# Shaping a minibinder for a DsbD N-terminal domain-containing protein

A site built largely from loops poses a mixed chemical problem. Its acidic side chains and exposed backbone groups are already well served by water, and a binder must repay the loss of that water while also fitting the nonpolar residues among them. The site considered here belonged to a thiol:disulfide interchange protein DsbD N-terminal domain-containing protein from Chitinophagaceae, and the binder was a 63-residue minibinder.

Target sequence: MKRLLTALALFALPILASAQIENPVKWSFTAKKVDATTYEVHATATIEKGWHLYAQEAGEGPEPTSFKFTKNPLATLQGKVEEVGKLHKSFDKNFNSELKYYENNVDFVQKVTVKGKAATKVKGTVTFMVCDDHQCLPPKDIDFAVSVGGK

Starting binder sequence: GPPISPARLERLMAAPESEEAQRELLEYIKRFRREHRRSPPSEAEARRFERVKRIFYGSPRRQ

Folding the sequences together gives this model.
């Protein structure tokens, strides 16, 4: 009877502790109504002090920020993704190049035109890359879904 | 310079840690982006590019 307890003690492998990944960027995805049929989808990056996030036109070397939107016939994309923030341009030691990036925060804004009266989802993926003065993290993808329309 | 051969690319990706491998993989990435600025790659080319990026950006850099 005393030997039955030994089989239960071998399961305690700490799985989660070894999976911690540094994450210096927090993303928020929202929609704002502009007029009767037009919404702005806002992908807002909040960037930890000492880190920078590359622009969509970043220069040579890093993974630039990019957006892929799932096709939705009820929500037509208008124009390109605009950047709202303080754009920095400086030498980046990690890539030995002059690069364009944001610090602190940046807002990526996509206008969409909504068909009909019902709410629909604008879905997509943002791919981005961040570095500090000494290291870069691998590029990361964040999936998003934002409701537009219906109001 | 000339494009990296497929065989050399696979060797670089298998041993990416050397300074030479890091330079060549970065140059591959830069060339790929220049060539596809206005012309999307095929799915096969895109998958290969994603593999190269994972190897290069995931490799140790100067410490």
């Amino acid at each position: 009877m005393k030997r039955l307890l030994t089989a239960l003690a071998l399961f305690a492998l700490p799985i989660l502790a070894s999976a911690q990944i540094e994450n210096p960027v927090k993303w928020s995805f929202t929609a704002k109504k502009v007029d009767a049929t037009t919404y702005e989808v806002h992908a807002t990056a909040t960037i930890e002090k000492g880190w920078h996030l590359y622009a969509q036109e970043a220069g040579e070397g890093p993974e630039p920020t990019s957006f892929k939107f799932t096709k939705n016939p009820l929500a037509t994309l208008q124009g390109k993704v605009e950047e709202v923030g303080k754009l920095h341009k400086s030498f980046d030691k990690n890539f030995n190049s002059e690069l364009k990036y944001y610090e602190n925060n940046v807002d990526f804004v996509q206008k969409v035109t909504v068909k009909g009266k019902a709410a629909t989802k604008v879905k997509g993926t943002v791919t981005f890359m961040v570095c500090d003065d000494h290291q870069c993290l691998p590029p990361k993808d964040i999936d998003f879904a934002v409701s537009v329309g219906g109001k | 310079g000339p494009p990296i051969s497929p065989a050399r690319l696979e060797r670089l990706m298998a041993a990416p840690e050397s300074e030479e491998a890091q330079r060549e993989l970065l140059e591959y990435i830069k060339r790929f982006r220049r060539e596809h600025r206005r012309s999307p790659p095929s799915e096969a080319e895109a998958r290969r590019f994603e593999r190269v990026k994972r190897i290069f950006y995931g490799s140790p850099r100067r410490q």

All structures and changes in binding were computed predictions, and none was confirmed by measurement. At each step, replacements were made in the current lead, meaning the best design up to that point.

## The second and third helices

In step 1, K30L in helix 2 and R62N in the binder's tail were predicted to reduce affinity compared with the starting design. The pair exchanged positive charges for a hydrocarbon and a neutral amide. Neither design could be placed reliably on the target, so no contact explained the result.

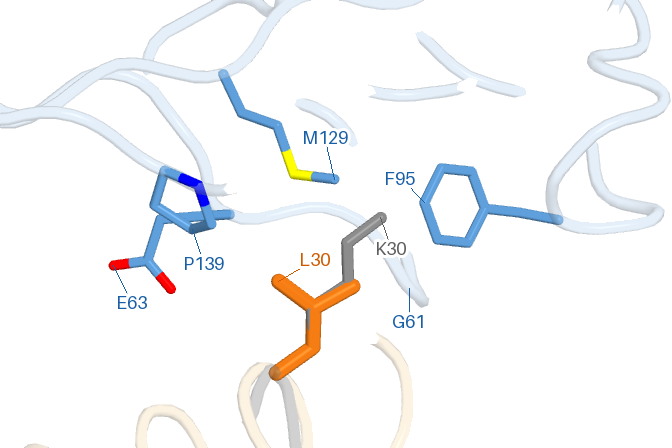
K30L near target G61, E63 and F95, with the old binder overlaid on the new pose, the old side chain gray, the new one orange and target residues blue. In every panel, a dashed line is a polar contact in that particular model; the text follows the consensus of the predictions, so the two can differ.

Step 2 combined R34Y in helix 2 with Y57Q in helix 3, and the computed effect was unfavorable. One helix gained an aromatic ring while the other lost one, but the binding geometry remained uncertain.

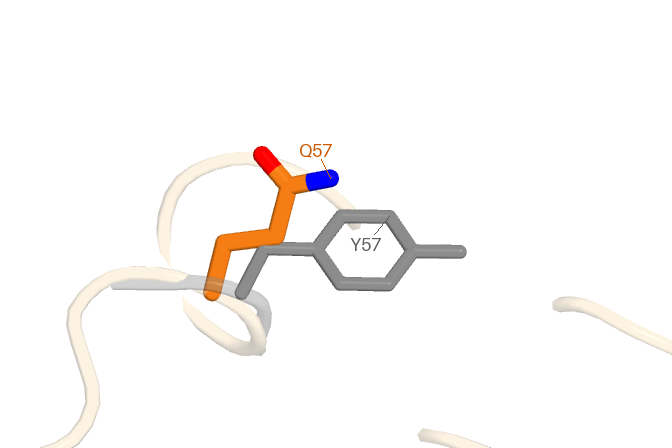
Y57Q, with the old binder overlaid on the new pose and no target residue close enough to draw.

As a result of K30P and R33H in step 3, predicted affinity decreased. Proline lacks the backbone NH that helical hydrogen bonding uses and may have disturbed helix 2, although there was no dependable complex against which to check this.

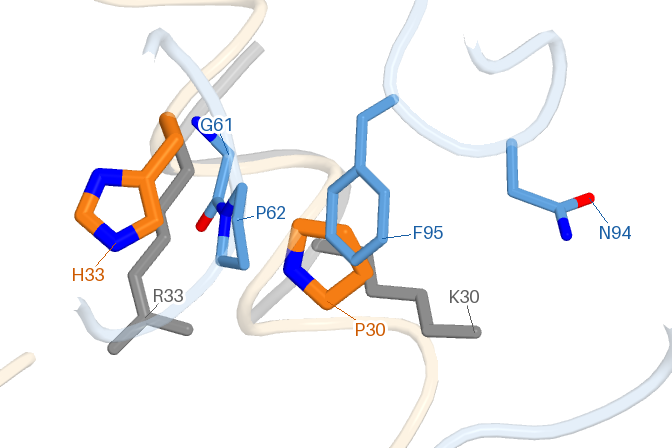
K30P and R33H near target G61, P62, N94 and F95, with the old binder overlaid on the new pose.

Checked in silico, R34Y with Y57V in step 4 looked like a downgrade. Valine is smaller than tyrosine and a modest helix former, but the pose was again unresolved and the cause stayed open.

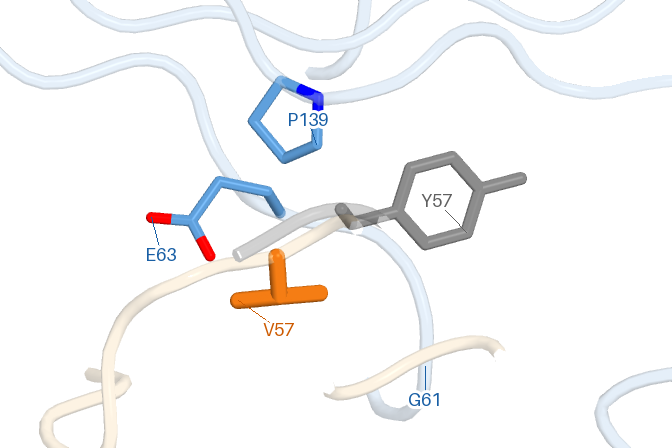
Y57V near target G61, E63 and P139, with the old binder overlaid on the new pose.

In step 5, I29S and R33K left modelled affinity lower. Serine removed hydrophobic bulk from helix 2, while lysine kept the charge of arginine with fewer hydrogen-bond donors. No trustworthy arrangement emerged, and the starting design remained the current lead.

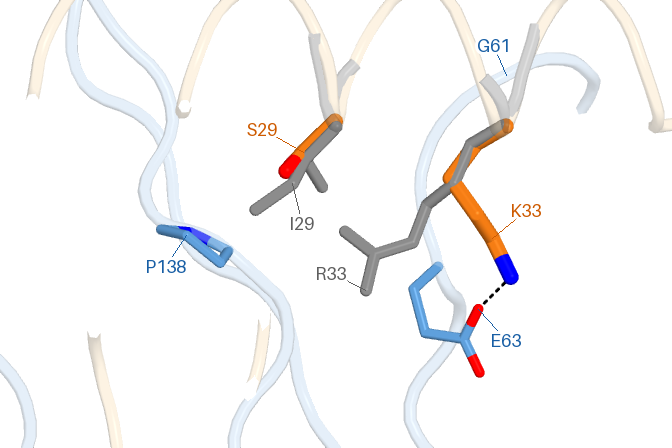
R33K and I29S near target G61, E63 and P138, with the old binder overlaid on the new pose.

## The junction of helix 3 and the tail

In step 6, F56V and G58P were predicted to enhance affinity, and the variant became the current lead. The binder now adopted a credible pose, in which its P58 rested against target P138 and its V56 made no lasting contact. Proline offers a nonpolar ring and a restricted backbone where glycine offers neither, which may have suited the end of helix 3. The two replacements were not tested separately.

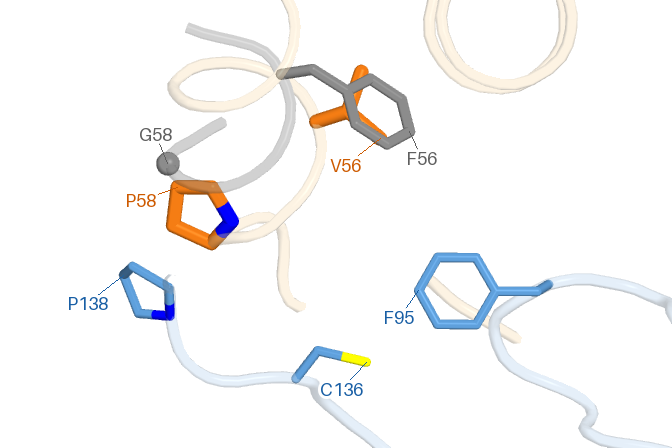
G58P and F56V with target F95, C136 and P138.

Step 7 introduced R23A and P60L, whose computed effect was favorable, and both were kept. Binder position 23 had no stable contact before or after. In the tail, P60 had only grazed target Q135, whereas L60 packed against target F95. Leucine can reach out to cover an aromatic surface, a plausible source of the gain, though alanine might also have stabilized helix 2.

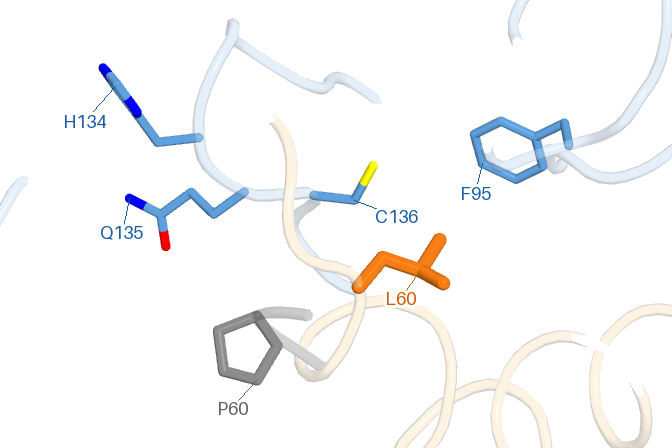
P60L with target F95, H134, Q135 and C136.

With R33H and Y57R in step 8, predicted affinity fell sharply. In the current lead, binder R33 formed a salt bridge with target E63 and hydrogen bonds to the backbone of target G61 and P62. Binder Y57 also bonded to the backbone of target G61, and lay against target G61, P62, F95, M129 and P139. The variant had no reliable pose and was discarded. Histidine is shorter than arginine and mostly neutral, while arginine would bring charge into the tyrosine's nonpolar surroundings, so either could have contributed.

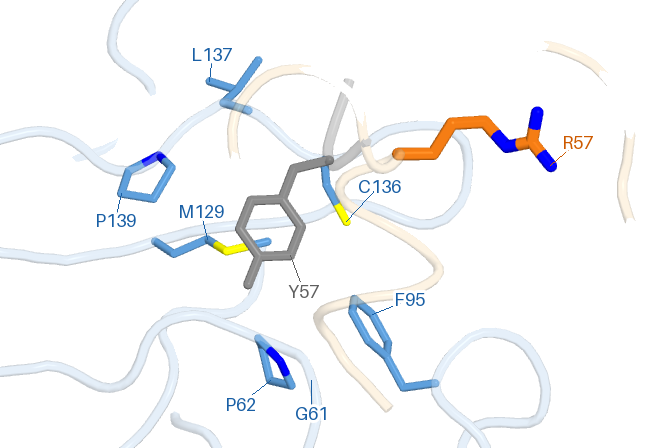
Y57R overlaid on the earlier design's pose, near target G61, P62, F95, M129 and P139.

## The chain ends and the neighboring helix

Assessed in silico, P3A and Q63V in step 9 looked like a large upgrade, and both were carried forward. Binder position 3 made no steady contact in either form. Binder Q63 had made none either, and V63 only brushed target D133. The clearer change was next door, where binder R62 gained a hydrogen bond to the backbone of target D132 and packing against target Q135. Valine may have helped seat the tail, but its effect was not isolated from that of P3A.

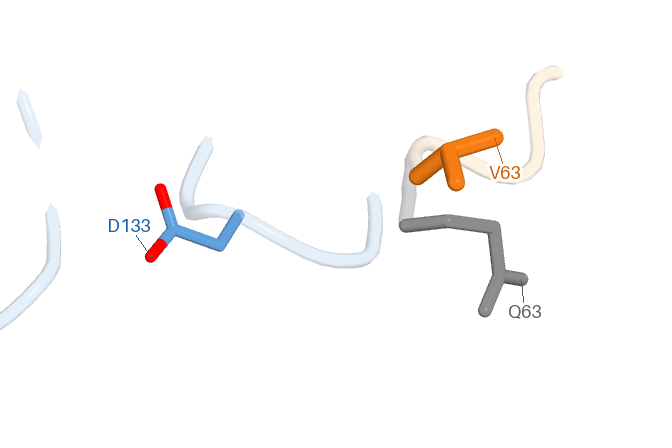
Q63V with target D133.

In step 10, S5G and P58R left expected affinity much lower, and neither was kept. Binder position 5 still had no persistent contact. Binder R58 packed against target P138 as proline had, but binder R62 lost its packing on target Q135. Touching the target proline was apparently not enough. The rigidity of binder P58 may have helped direct the tail, although the new glycine could also have carried a cost.

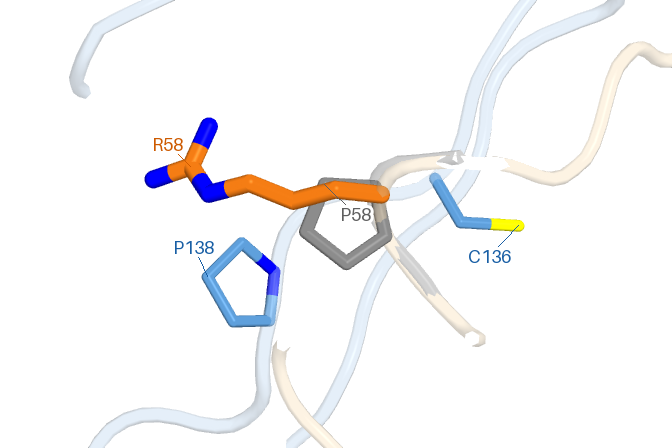
P58R with target C136 and P138.

Compared with the current lead, I55V and V56F in step 11 were predicted to enhance affinity, and both were adopted. Neither residue at binder position 55 engaged the target, while the restored F56 lightly touched target F95, which valine had not. Binder L60 gained packing on target C136, and binder R62 lost a backbone-to-backbone hydrogen bond with target H134. These mixed shifts did not clearly explain the gain, but the return of phenylalanine suggested that G58P had been the useful part of step 6.

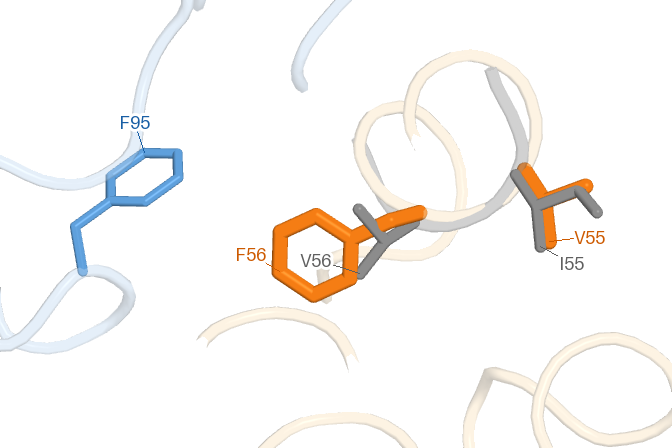
V56F and I55V with target F95.

## The acidic loops and the surface around target F95

Step 12 paired R34I with Y57N, and the computed effect was strongly unfavorable. Binder R34 had formed a salt bridge with target E60, which isoleucine could not supply. Binder Y57 had bonded to the backbone of target G61 and E63 while its ring covered the adjoining nonpolar patch. Asparagine can form hydrogen bonds, but probably lacked the reach and surface for this double role. The variant could not be placed with confidence and was set aside.

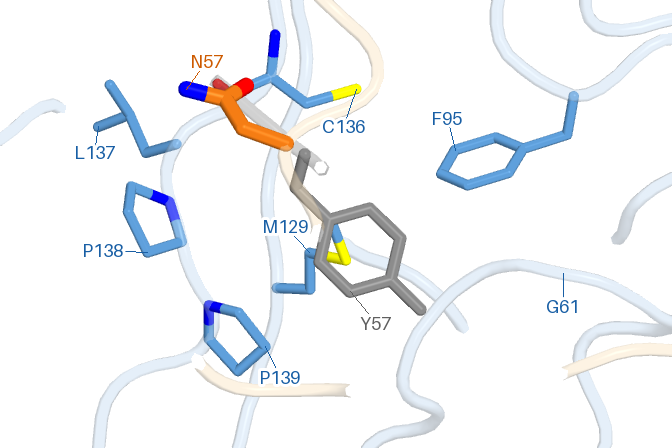
Y57N with target G61, F95, M129 and P139.

As a result of R33L and R62V in step 13, predicted affinity dropped steeply, and the current lead stood. Binder R62 had made a salt bridge with target D92 and hydrogen bonds to target N94 and the backbone of target D132, while lying along target D133 through C136. Binder R33 had engaged the target loop from G61 to E63. Hydrocarbon side chains could reproduce none of the polar interactions, which may explain why the pose became uncertain.

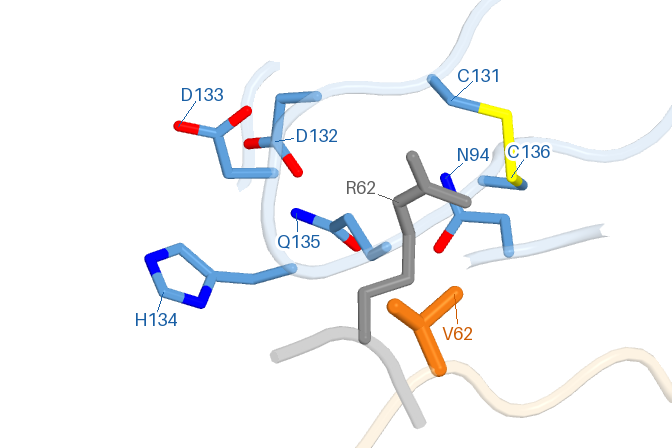
R62V with target N94 and C131 through C136.

Examined computationally, R33N and R37N in step 14 looked like a downgrade and were not retained. Binder position 37 had no stable contact with either side chain. Binder N33, short and uncharged, gave up the arginine's salt bridge to target E63 and its backbone hydrogen bonds. The tail also shifted. Binder L60 packed on target N94 in place of target C136, and binder R61 and R62 lost hydrogen bonds to target N94, although R62 regained its backbone bond to target H134. The penalty was milder than in steps 8 and 13, suggesting that the loss of binder Y57 or R62 had added to the damage there.

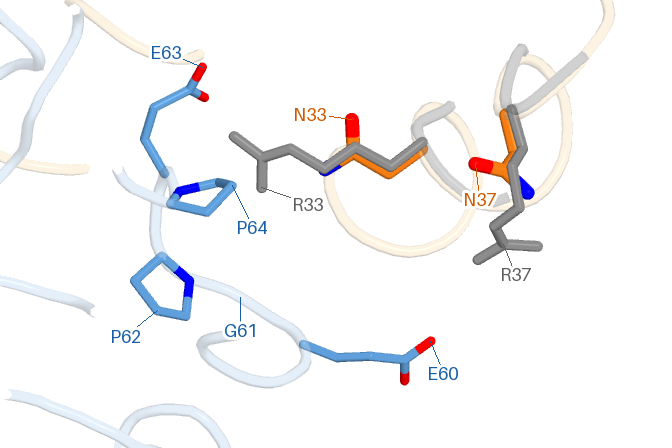
R33N and R37N with target E60 through P64.

In step 15, K30Q and R62L left modelled affinity far lower, and the pair was rejected. Binder Q30 kept the lysine's packing on target E60 and its bond to the backbone of target F95, but lost contact with target G61 and S97. Binder L62 still lay along target D133 through C136, yet made none of the arginine's polar bonds. Elsewhere, binder K53 took over packing on target E63 from binder R33, and binder R61 lost its bond to target N94. Since much of the packing survived, the missing charges and hydrogen bonds were the likelier cause.

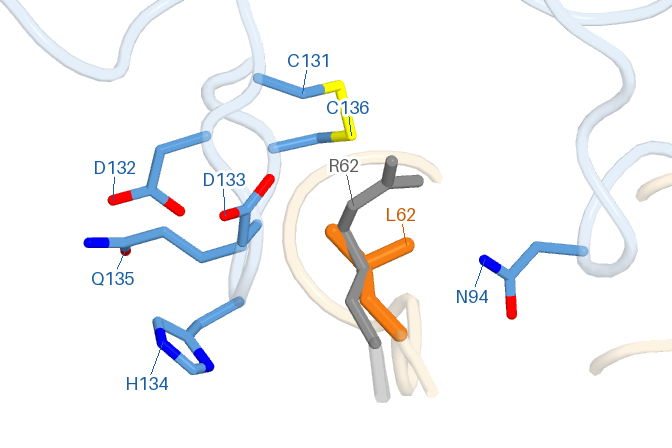
R62L with target N94 and C131 through C136.

In step 16, K30T and Y57A were predicted to reduce affinity greatly relative to the current lead, which was retained. Threonine was probably too short to reach target F95 and S97 as lysine had, and alanine removed both the ring and the hydroxyl of binder Y57. No dependable pose remained. Every variant that replaced this tyrosine had fared worse, though always alongside a second replacement.

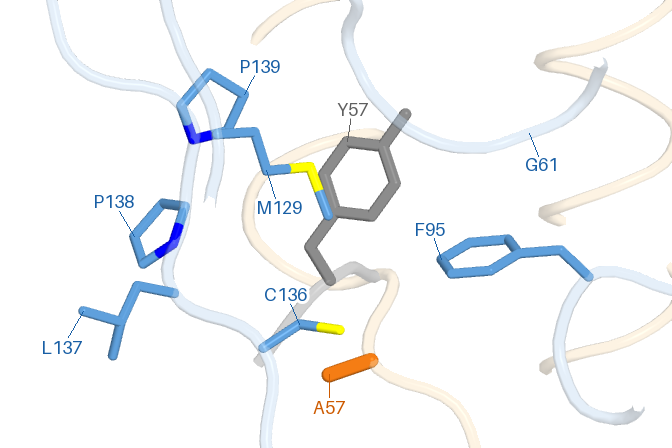
Y57A overlaid on the earlier design's pose, near target G61, F95, M129 and P139.

Step 17 combined L26F with P58D, and the predicted effect was strongly unfavorable. Binder L26 had rested on target F95, and binder P58 on target P138. Phenylalanine may have crowded the first contact, while aspartate put a charge and a freer backbone at the second. The variant's placement was too uncertain to distinguish these explanations, and it was dropped.

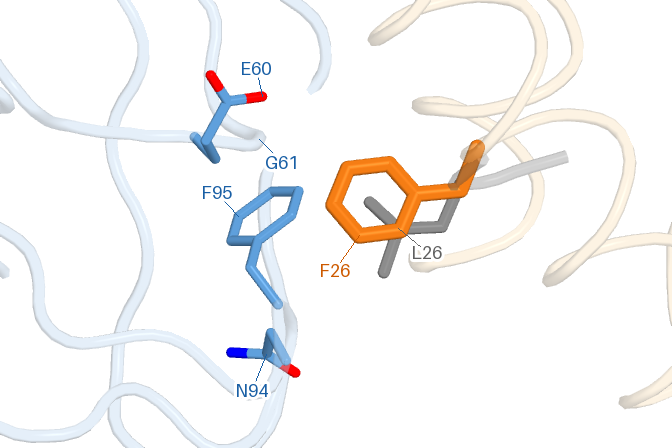
L26F with target E60, G61, N94 and F95.

## The assembled interface

The best design was the one from step 11, carrying P3A, R23A, I55V, G58P, P60L and Q63V, with position 56 back at its original phenylalanine. Its interface was modelled with confidence, and it was predicted to bind far better than the starting design.

Final binder sequence: GPAISPARLERLMAAPESEEAQAELLEYIKRFRREHRRSPPSEAEARRFERVKRVFYPSLRRV

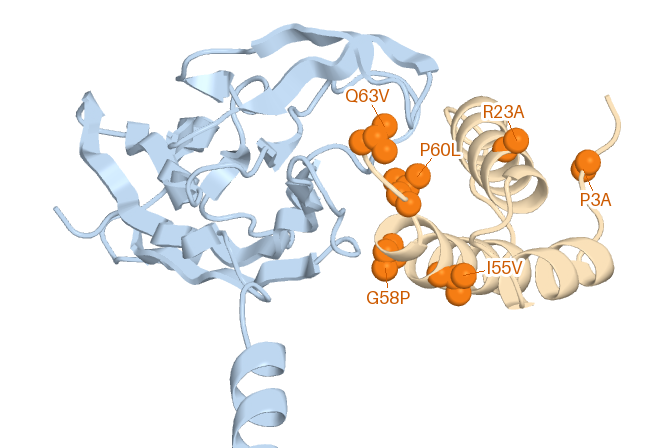
The whole final complex, with the target pale blue, the binder pale orange and side chains that differ from the start as orange spheres.

The predictions favored a binder that combined fitted nonpolar contacts with long, positively charged side chains. At binder position 57 they favored tyrosine, able to cover target P62, F95, M129 and P139 while bonding to the loop backbone. Leucines at binder positions 26 and 60 met target F95, and a rigid proline at binder position 58 met target P138.

Around these, binder R33 and K53 paired with target E63, binder R34 with target E60, and binder K30 reached target S97 and the backbone of target F95. In the tail, binder R61 bonded to target N94, and binder R62 linked target D92 and N94 to the target loop beginning at D132. Because replacements came in pairs, individual contributions remained inferences. Taken together, the predictions argued against shortening or neutralizing the basic residues at binder positions 30, 33, 34 and 62, replacing Y57, enlarging L26, or trading P58 for a charged residue.